# Mutations at a nanobody interface with interleukin-1

A tryptophan on a strand of interleukin-1, near isoleucine, leucine and proline side chains, marked the site occupied by a 112-residue nanobody. All structures and effects on binding reported here were computed, not measured.

Target sequence: MGQVSWDGVLEAQTTSNHLCIFQTPQHFCPSLCVALTTWPFLPLGPGDSGGRGPLLISAGPQTWEVSDRDQQVWILQGETLVMVPRSSNVTPATVTILPCKYPESLEQGRGVPIYLGTQDPDMCLFCEEMDGWPRLWLKEQNILDLYNQVGPVRPFLFYHSRDGNTSTFESVAFPGWLIASSQVGQPIFLTSDLGTTNNTNFYLNLKA

Starting nanobody: EVQLVESGGGLVQAGGSLRLSCVASGISFNLNFMAWYRQPPGNERDWVATIPNDLPRYADSVKGRFTVSRDNAKNTLYLQMNSLEPEDTATYYCWDIILNIWGQGTLVTVSS

In silico complex, binder last:
């Protein structure tokens, strides 16, 4: 029969998990599939690579604070983002967000692909495998340089989805792994365990 | 707490014009990554226009007829629709791409 048919069929039938792989993103994150099938800001297209979206430099990206429903906020502690209770003695991290302009190789329906960074210092969150596990790191990196790259910089990308007034951030490089927090004073991290012990829902509040 | 509210929809004859507004409410606005989508009856949402920081982009089906603009002082995104056709009948939504929030939509019906 067809060449693609039996090689693809045998691989798919032998590893019925291939079907699970194709459905895994939808299976793990059904609420994250709220996003439409098209990426509207992406009509800037891959051919806009020479443009560099230069006007964002002059205006600067909007800045945000990130919190949970228990009045805890992300703070920058060294090269680590940690959750602490909001108070007058706490300075929330200044978080920056920019969209990816090149979505054609990214999975549709999982949320808006965005870069997440900080200011003072300029850092970006990224995901990298360490010891066989996806890890969340904060790296010295200008977020505008990522935005201006030709093509998606996958380790630095997150699918941003909303559920009511809260946001989730799923790693593009490691599907099914979300930014999470657990206990006061601990770093934020990646988790694939969407149980009740880890929080994956955050508020984005504009900082000015 | 951030909300997008569309208005300006209604019934219009083919060849007519409408101007849609999307008013953003909440603590702040920078309308740098906003879009208009539309959902024709019984169909999925289709992209209409995107207004990034500098140059708007349009779907081929609306180029030359529709114009997107913004007024940051009023926290308002606009869609001017001219030379309307029955195929433009849809619920029109605005979308804040960064926050990934949608408005409730405003219905545009283009007759005959």
């Amino acid at each position: 029969m067809g060449q693609v048919s039996w090689d693809g069929v045998l691989e798919a039938q032998t590893t019925s998990n291939h079907l699970c792989i194709f459905q895994t993103p939808q299976h793990f994150c059904p609420s994250l599939c709220v996003a439409l099938t098209t990426w509207p800001f992406l009509p800037l297209g891959p051919g806009d690579s020479g443009g560099r979206g230069p006007l964002l430099i002059s205006a600067g990206p909007q800045t945000w604070e990130v919190s949970d429903r228990d009045q805890q906020v992300w703070i920058l502690q060294g090269e680590t983002l940690v959750m602490v209770p909001r108070s007058s003695n706490v300075t929330p991290a200044t978080v920056t967000i920019l969209p990816c302009k090149y979505p054609e190789s990214l999975e549709q329906g999982r949320g808006v692909p965005i870069y997440l960074g900080t200011q003072d210092p300029d850092m970006c969150l990224f995901c990298e495998e360490m010891d066989g596990w996806p890890r969340l790191w904060l790296k010295e990196q200008n977020i505008l340089d990522l935005y201006n790259q030709v093509g998606p910089v996958r380790p630095f990308l997150f699918y941003h989805s909303r559920d009511g007034n809260t946001s989730t951030f799923e790693s593009v490089a490691f599907p099914g792994w979300l930014i999470a927090s657990s206990q006061v004073g601990q770093p934020i991290f990646l988790t694939s365990d969407l149980g009740t012990t880890n929080n994956t829902n955050f508020y984005l509040n504009l900082k000015a | 707490e951030v909300q997008l509210v569309e208005s300006g929809g209604g019934l219009v004859q083919a060849g007519g014009s409408l101007r849609l507004s999307c008013v953003a409410s909440g603590i702040s606005f920078n309308l740098n990554f906003m879009a208009w989508y539309r959902q024709p009856p019984g169909n999925e949402r289709d992209w209409v226009a995107t207004i990034p920081n500098d140059l708007p982009r349009y779907a081929d089906s609306v180029k030359g007829r529709f114009t997107v603009s913004r007024d940051n002082a009023k926290n308002t995104l606009y869609l001017q629709m001219n030379s309307l056709e029955p195929e433009d009948t849809a619920t029109y939504y605005c979308w804040d791409i960064i926050l990934n929030i949608w408005g409730q939509g405003t219905l545009v019906t283009v007759s005959s």

Numbering is sequential along each chain and follows no antibody scheme. Each step was compared with the parent sequence, the best design up to that point.

## Step 1: p.Arg57Met and p.Ile101Asp

In the model, p.Arg57Met with p.Ile101Asp rendered the binder far less sticky toward the target. Binder Arg57 in CDR2 had rested against target Leu44, and Ile101 in CDR3 against target Arg162. Aspartate could in principle pair with that arginine, but the variant had no reliable pose to explain the loss. It was discarded.

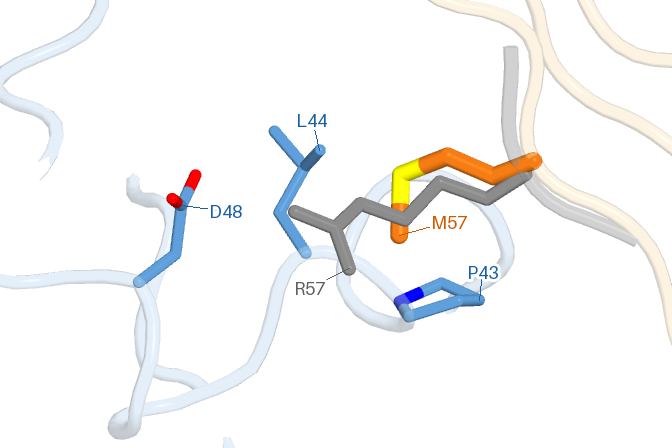
p.Arg57Met is overlaid on the parent pose near target Pro43, Leu44 and Asp48, with the old side chain gray, the new one orange and target residues blue. Each close-up shows one of several predicted models, with close polar atoms joined by dashes; only those that persist from model to model count as bonds in the text.

## Step 2: p.Asn53Leu and p.Ile98Leu

For p.Asn53Leu with p.Ile98Leu, binding was expected to fall. In a different pose, CDR2 residue 53 left target Leu55 for Ser58, Leu98 and Tyr147. CDR3 residue 98 lost its contact with target Leu98 and its backbone hydrogen bond to His160, suggesting that isoleucine's branching fitted better. The parent sequence was kept.

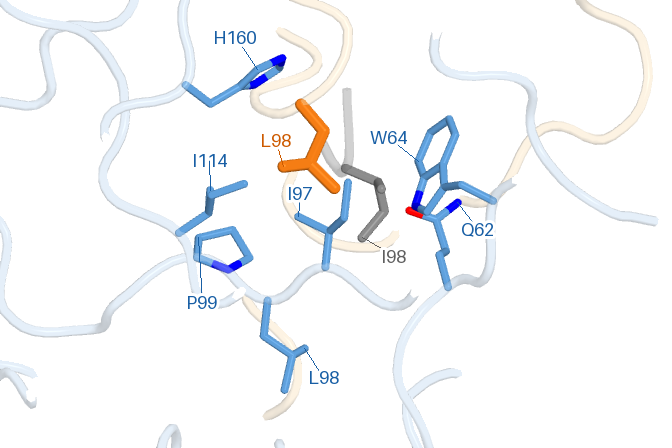
p.Ile98Leu is shown with target Trp64, Ile97, Leu98, Pro99 and His160.

## Step 3: p.Phe29Leu and p.Arg57Phe

Relative to the parent sequence, p.Phe29Leu with p.Arg57Phe greatly weakened the predicted association. Phe29 in CDR1 had only grazed target Gln62, while binder Arg57 had met target Leu44. The variant could not be placed confidently, leaving the cause unclear, and was dropped.

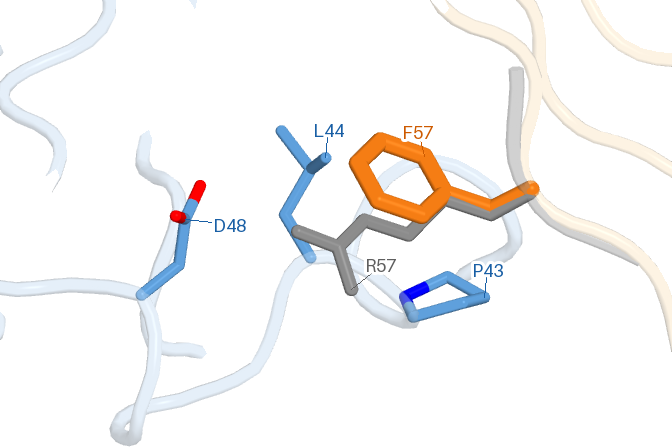
p.Arg57Phe is overlaid on the parent pose beside target Pro43, Leu44 and Asp48.

## Step 4: p.Pro52Ala and p.Leu99Glu

As modelled, p.Pro52Ala with p.Leu99Glu made the binder much less sticky, and no dependable pose emerged. Pro52 in CDR2 had lacked a steady contact, whereas Leu99 in CDR3 had lain against target Trp64 and Leu204, with a backbone hydrogen bond to Arg162. A carboxylate was probably costly beside that nonpolar surface. Neither mutation was kept.

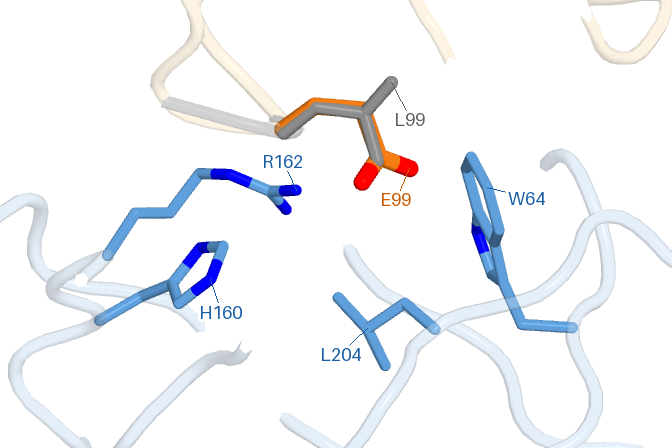
p.Leu99Glu is overlaid on the parent pose among target Trp64, His160, Arg162 and Leu204.

## Step 5: p.Pro52Leu and p.Leu55Glu

For p.Pro52Leu with p.Leu55Glu, the model expected binding to rise. Neither CDR2 position had engaged the target steadily. Binder Leu52 now reached target Lys101, and Glu55 met target Arg52, although the shifted pose separated framework Tyr37 from target Pro40. Added packing and charge complementarity may both have helped. This variant became the parent sequence.

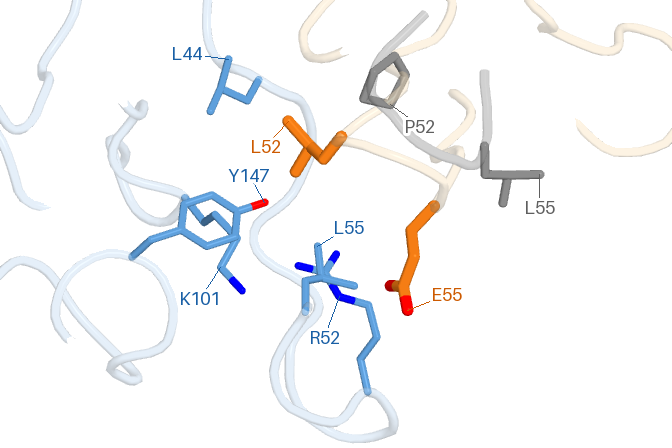
p.Pro52Leu and p.Leu55Glu are shown with target Leu44, Arg52, Lys101 and Tyr147.

## Step 6: p.Asn53Leu and p.Ile98Leu

Relative to the new parent sequence, p.Asn53Leu with p.Ile98Leu weakened the computed association and was again rejected. Binder residue 53 kept target Ile57 and added Tyr147. Binder residue 98, however, lost target Trp64 and Leu98, and binder Asn100 lost its hydrogen bond to the target His160 backbone. These CDR3 losses apparently outweighed gains elsewhere.

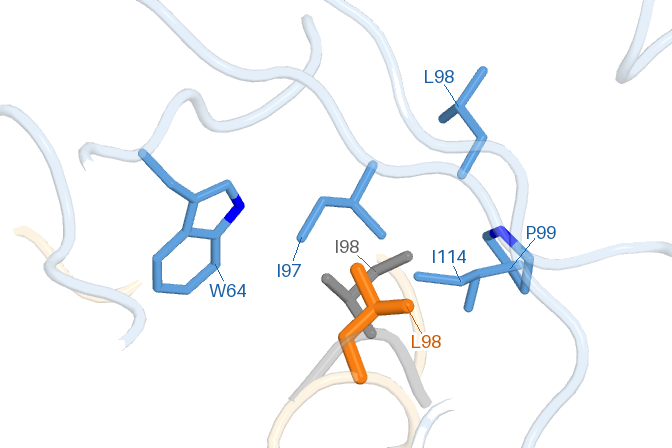
p.Ile98Leu is shown beside target Trp64, Ile97, Leu98, Pro99 and Ile114.

## Step 7: p.Glu55Arg and p.Ile98Leu

In the prediction, p.Glu55Arg with p.Ile98Leu left the binder far less sticky, without a credible pose. The charge reversal may have repelled target Arg52, which binder Glu55 had touched, while leucine may have disturbed the fit against target Trp64 and Leu98. The parent sequence stood.

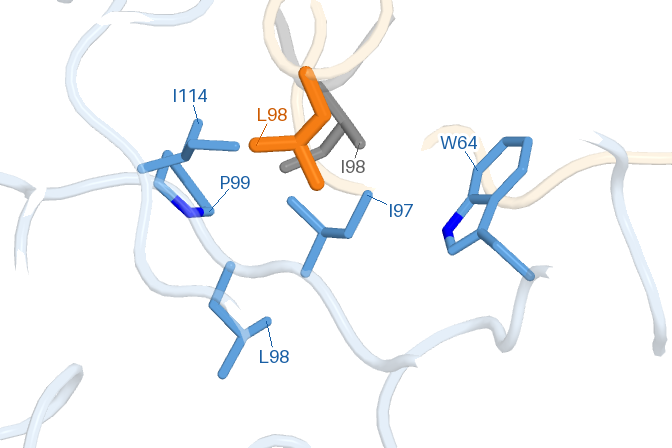
p.Ile98Leu is overlaid on the parent pose near target Trp64, Ile97, Leu98 and Pro99.

## Step 8: p.Asn30Arg and p.Asn53Phe

With p.Asn30Arg and p.Asn53Phe, binding was predicted to rise. In CDR1, Asn30 had merely brushed target Gln62, but the longer Arg30 hydrogen-bonded to the backbone of target Ala59, Gly60 and Pro61. Binder Phe53 retained target Ile57 and added Leu98, Leu144 and Tyr147, a hydrophobic patch suited to an aromatic ring. Either change could have driven the gain, and both were carried forward.

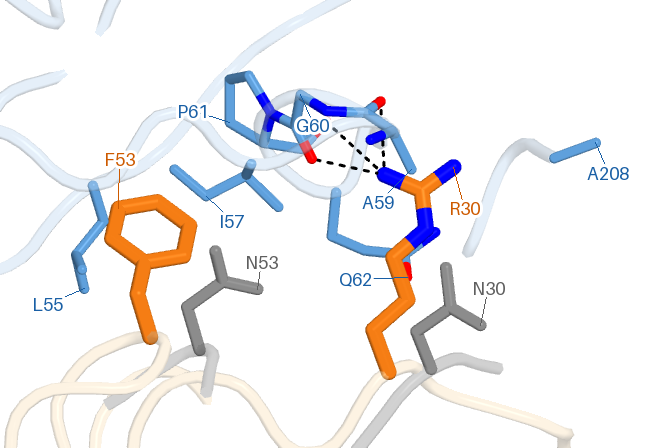
p.Asn53Phe and p.Asn30Arg are shown with target Ile57, Ala59, Gly60, Pro61 and Gln62.

## Step 9: p.Phe29His and p.Arg57His

Relative to the parent sequence, p.Phe29His with p.Arg57His scarcely altered the predicted association and was not adopted. Binder residue 29 kept target Leu206 but lost Trp64, while residue 57 traded target Ser49 for a hydrogen bond to the Pro43 backbone. Losses and gains seemed to balance.

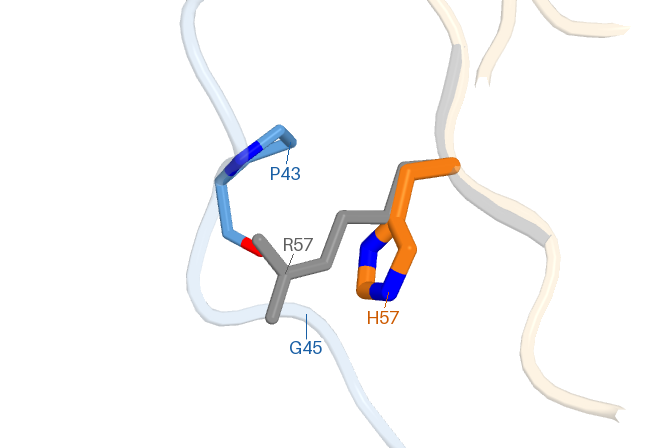
p.Arg57His is shown near target Pro43 and Gly45, with the parent binder overlaid on the new pose.

## Step 10: p.Phe33Tyr and p.Asn100Asp

In the model, p.Phe33Tyr with p.Asn100Asp rendered the binder less sticky. CDR1 residue 33 exchanged target Tyr147 for Gln62, and CDR3 residue 100 moved from target Val112 to Arg162. Binder Ile101 lost that arginine, and Ile98 lost target Leu98, so any new charge attraction apparently failed to repay the lost packing. The pair was discarded.

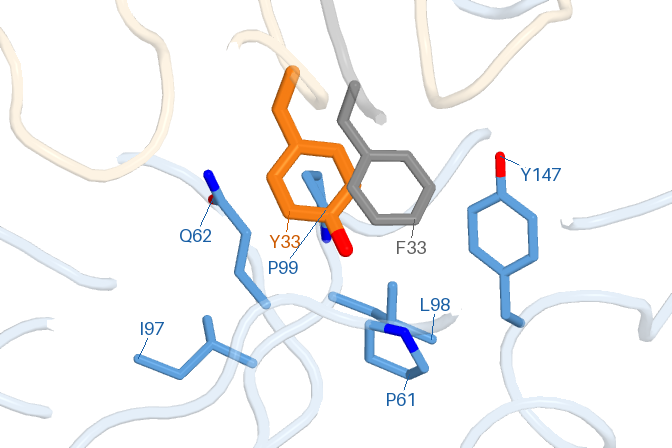
p.Phe33Tyr is shown with target Gln62, Leu98, Pro99 and Tyr147.

## Step 11: p.Phe33Ser and p.Arg57Tyr

For p.Phe33Ser with p.Arg57Tyr, binding was expected to fall sharply. Binder Phe33 had covered target Leu98, Pro99 and Tyr147, whereas the small, polar serine hardly reached Pro99. Binder residue 57 moved from target Ser49 to Pro43. Removing the ring at position 33 was a plausible cause, though it was not tested alone. Neither mutation was retained.

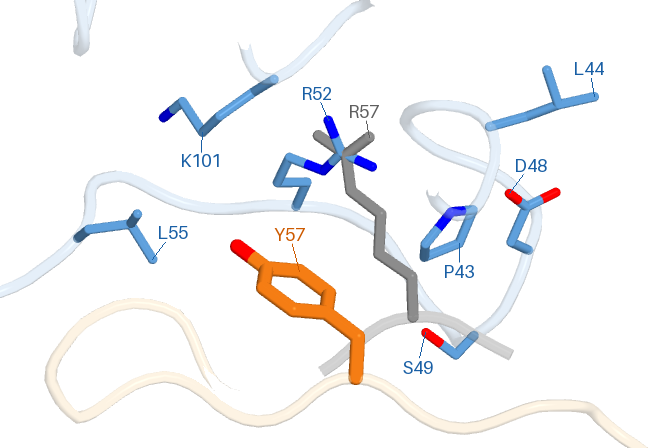
p.Arg57Tyr is shown beside target Pro43, Leu44, Asp48 and Ser49.

## Step 12: p.Asn32Gly and p.Leu52Phe

Against the parent sequence, p.Asn32Gly with p.Leu52Phe weakened the modelled association and was set aside. CDR1 residue 32 lost its faint contact with target Gly60. Binder Phe52 kept target Lys101 and added Pro99 and Tyr147, but binder Phe53 lost target Leu144 and Phe29 lost target Leu206. Glycine's flexibility or the larger ring may have unsettled the loops.

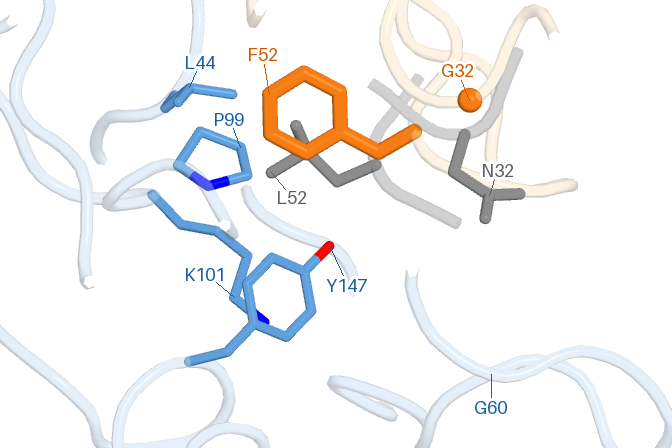
p.Leu52Phe and p.Asn32Gly are shown with target Gly60, Pro99, Lys101 and Tyr147.

## Step 13: p.Ser28Gly and p.Asn32Leu

As computed, p.Ser28Gly with p.Asn32Leu made the binder stickier. CDR1 residue 28 remained marginal near target Leu206, while Leu32 settled against target Pro61 where asparagine had only skimmed Gly60. Binder Asn100 regained its hydrogen bond to target His160, although Phe33 lost target Tyr147. The nonpolar pairing of leucine and proline plausibly contributed, and both mutations entered the parent sequence.

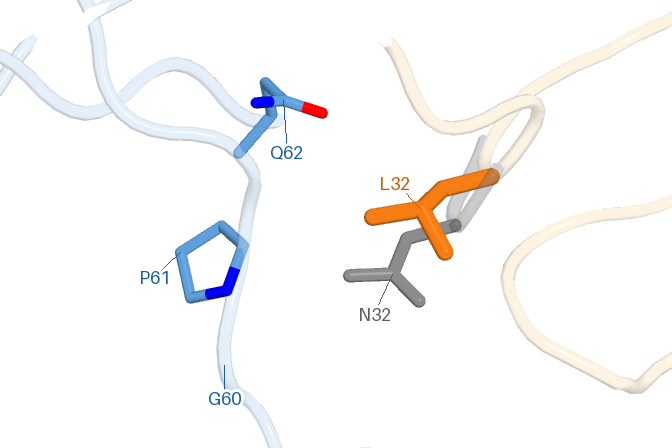
p.Asn32Leu is shown beside target Gly60, Pro61 and Gln62.

## Step 14: p.Ile27Pro and p.Ile98Gly

For p.Ile27Pro with p.Ile98Gly, the model expected binding to fall. CDR1 residue 27 stayed in faint contact with target Leu206. Binder Gly98 preserved the backbone hydrogen bond to target His160 but gave up the packing against Ile97, Leu98 and Pro99, suggesting that the side chain mattered too. The parent sequence was kept.

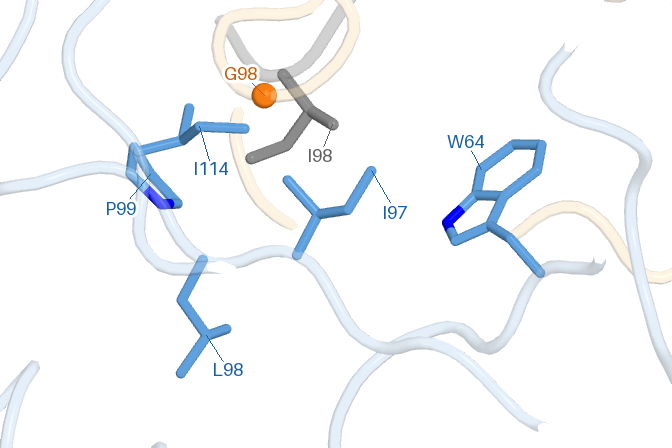
p.Ile98Gly is shown with target Trp64, Ile97, Leu98, Pro99 and Ile114.

## Step 15: p.Leu52Phe and p.Leu99Gln

Relative to the parent sequence, p.Leu52Phe with p.Leu99Gln left the predicted association about the same and was not adopted. Binder residue 52 kept target Lys101 and traded Leu42 for Pro99 and Tyr147. Binder Gln99 lost target Leu204 but held Trp64 and made a backbone hydrogen bond to Arg162. A neutral polar residue thus appeared tolerable there, at least alongside binder Phe52.

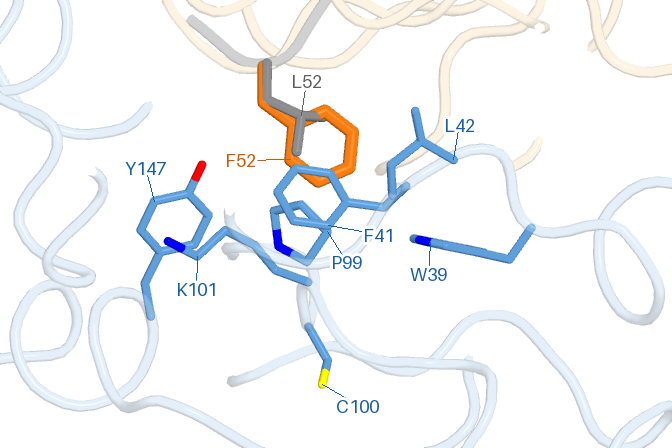
p.Leu52Phe is shown with target Leu42, Pro99, Lys101 and Tyr147.

## Final design and target preferences

The best design carried p.Ser28Gly, p.Asn30Arg, p.Asn32Leu, p.Pro52Leu, p.Asn53Phe and p.Leu55Glu. Its predicted binding was far better than that of the starting nanobody, and its interface was modelled with confidence.

Final nanobody: EVQLVESGGGLVQAGGSLRLSCVASGIGFRLLFMAWYRQPPGNERDWVATILFDEPRYADSVKGRFTVSRDNAKNTLYLQMNSLEPEDTATYYCWDIILNIWGQGTLVTVSS

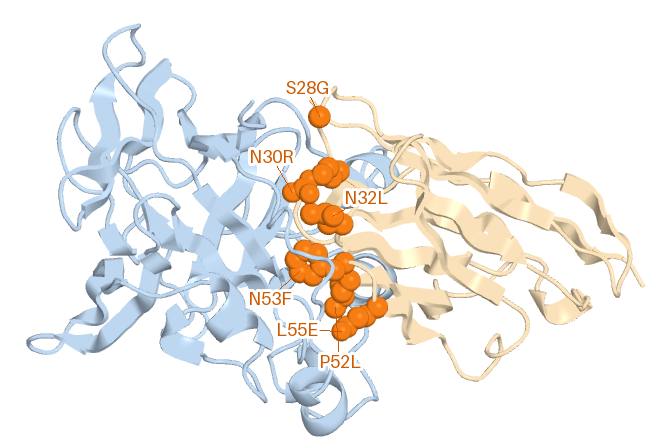
The final complex is shown with the target pale blue, the binder pale orange and side chains that differ from the start as orange spheres.

Because mutations came in pairs, preferences at single positions remained inferences. The predictions favored a hydrophobic center, with binder Ile98 and Phe33 over target Leu98 and Pro99, binder Phe53 against target Ile57, Leu144 and Tyr147, and binder Phe29 and Leu99 on target Trp64. Binder Trp95 covered target Trp39 and Val112, while binder Ile98 and Asn100 hydrogen-bonded to target His160.

Around this center, the predictions favored a long hydrogen-bond donor at binder position 30 and leucine at 32, both facing the target loop around Pro61. They also favored a sizeable nonpolar residue at binder position 52 and glutamate at 55, although the latter had no steady contact in the final model.

They disfavored binder variants with leucine or glycine at 98, serine or tyrosine at 33, arginine at 55, or acidic residues at 99 to 101. At position 57, methionine, phenylalanine and tyrosine each accompanied large predicted losses, leaving arginine or histidine as the safer choices.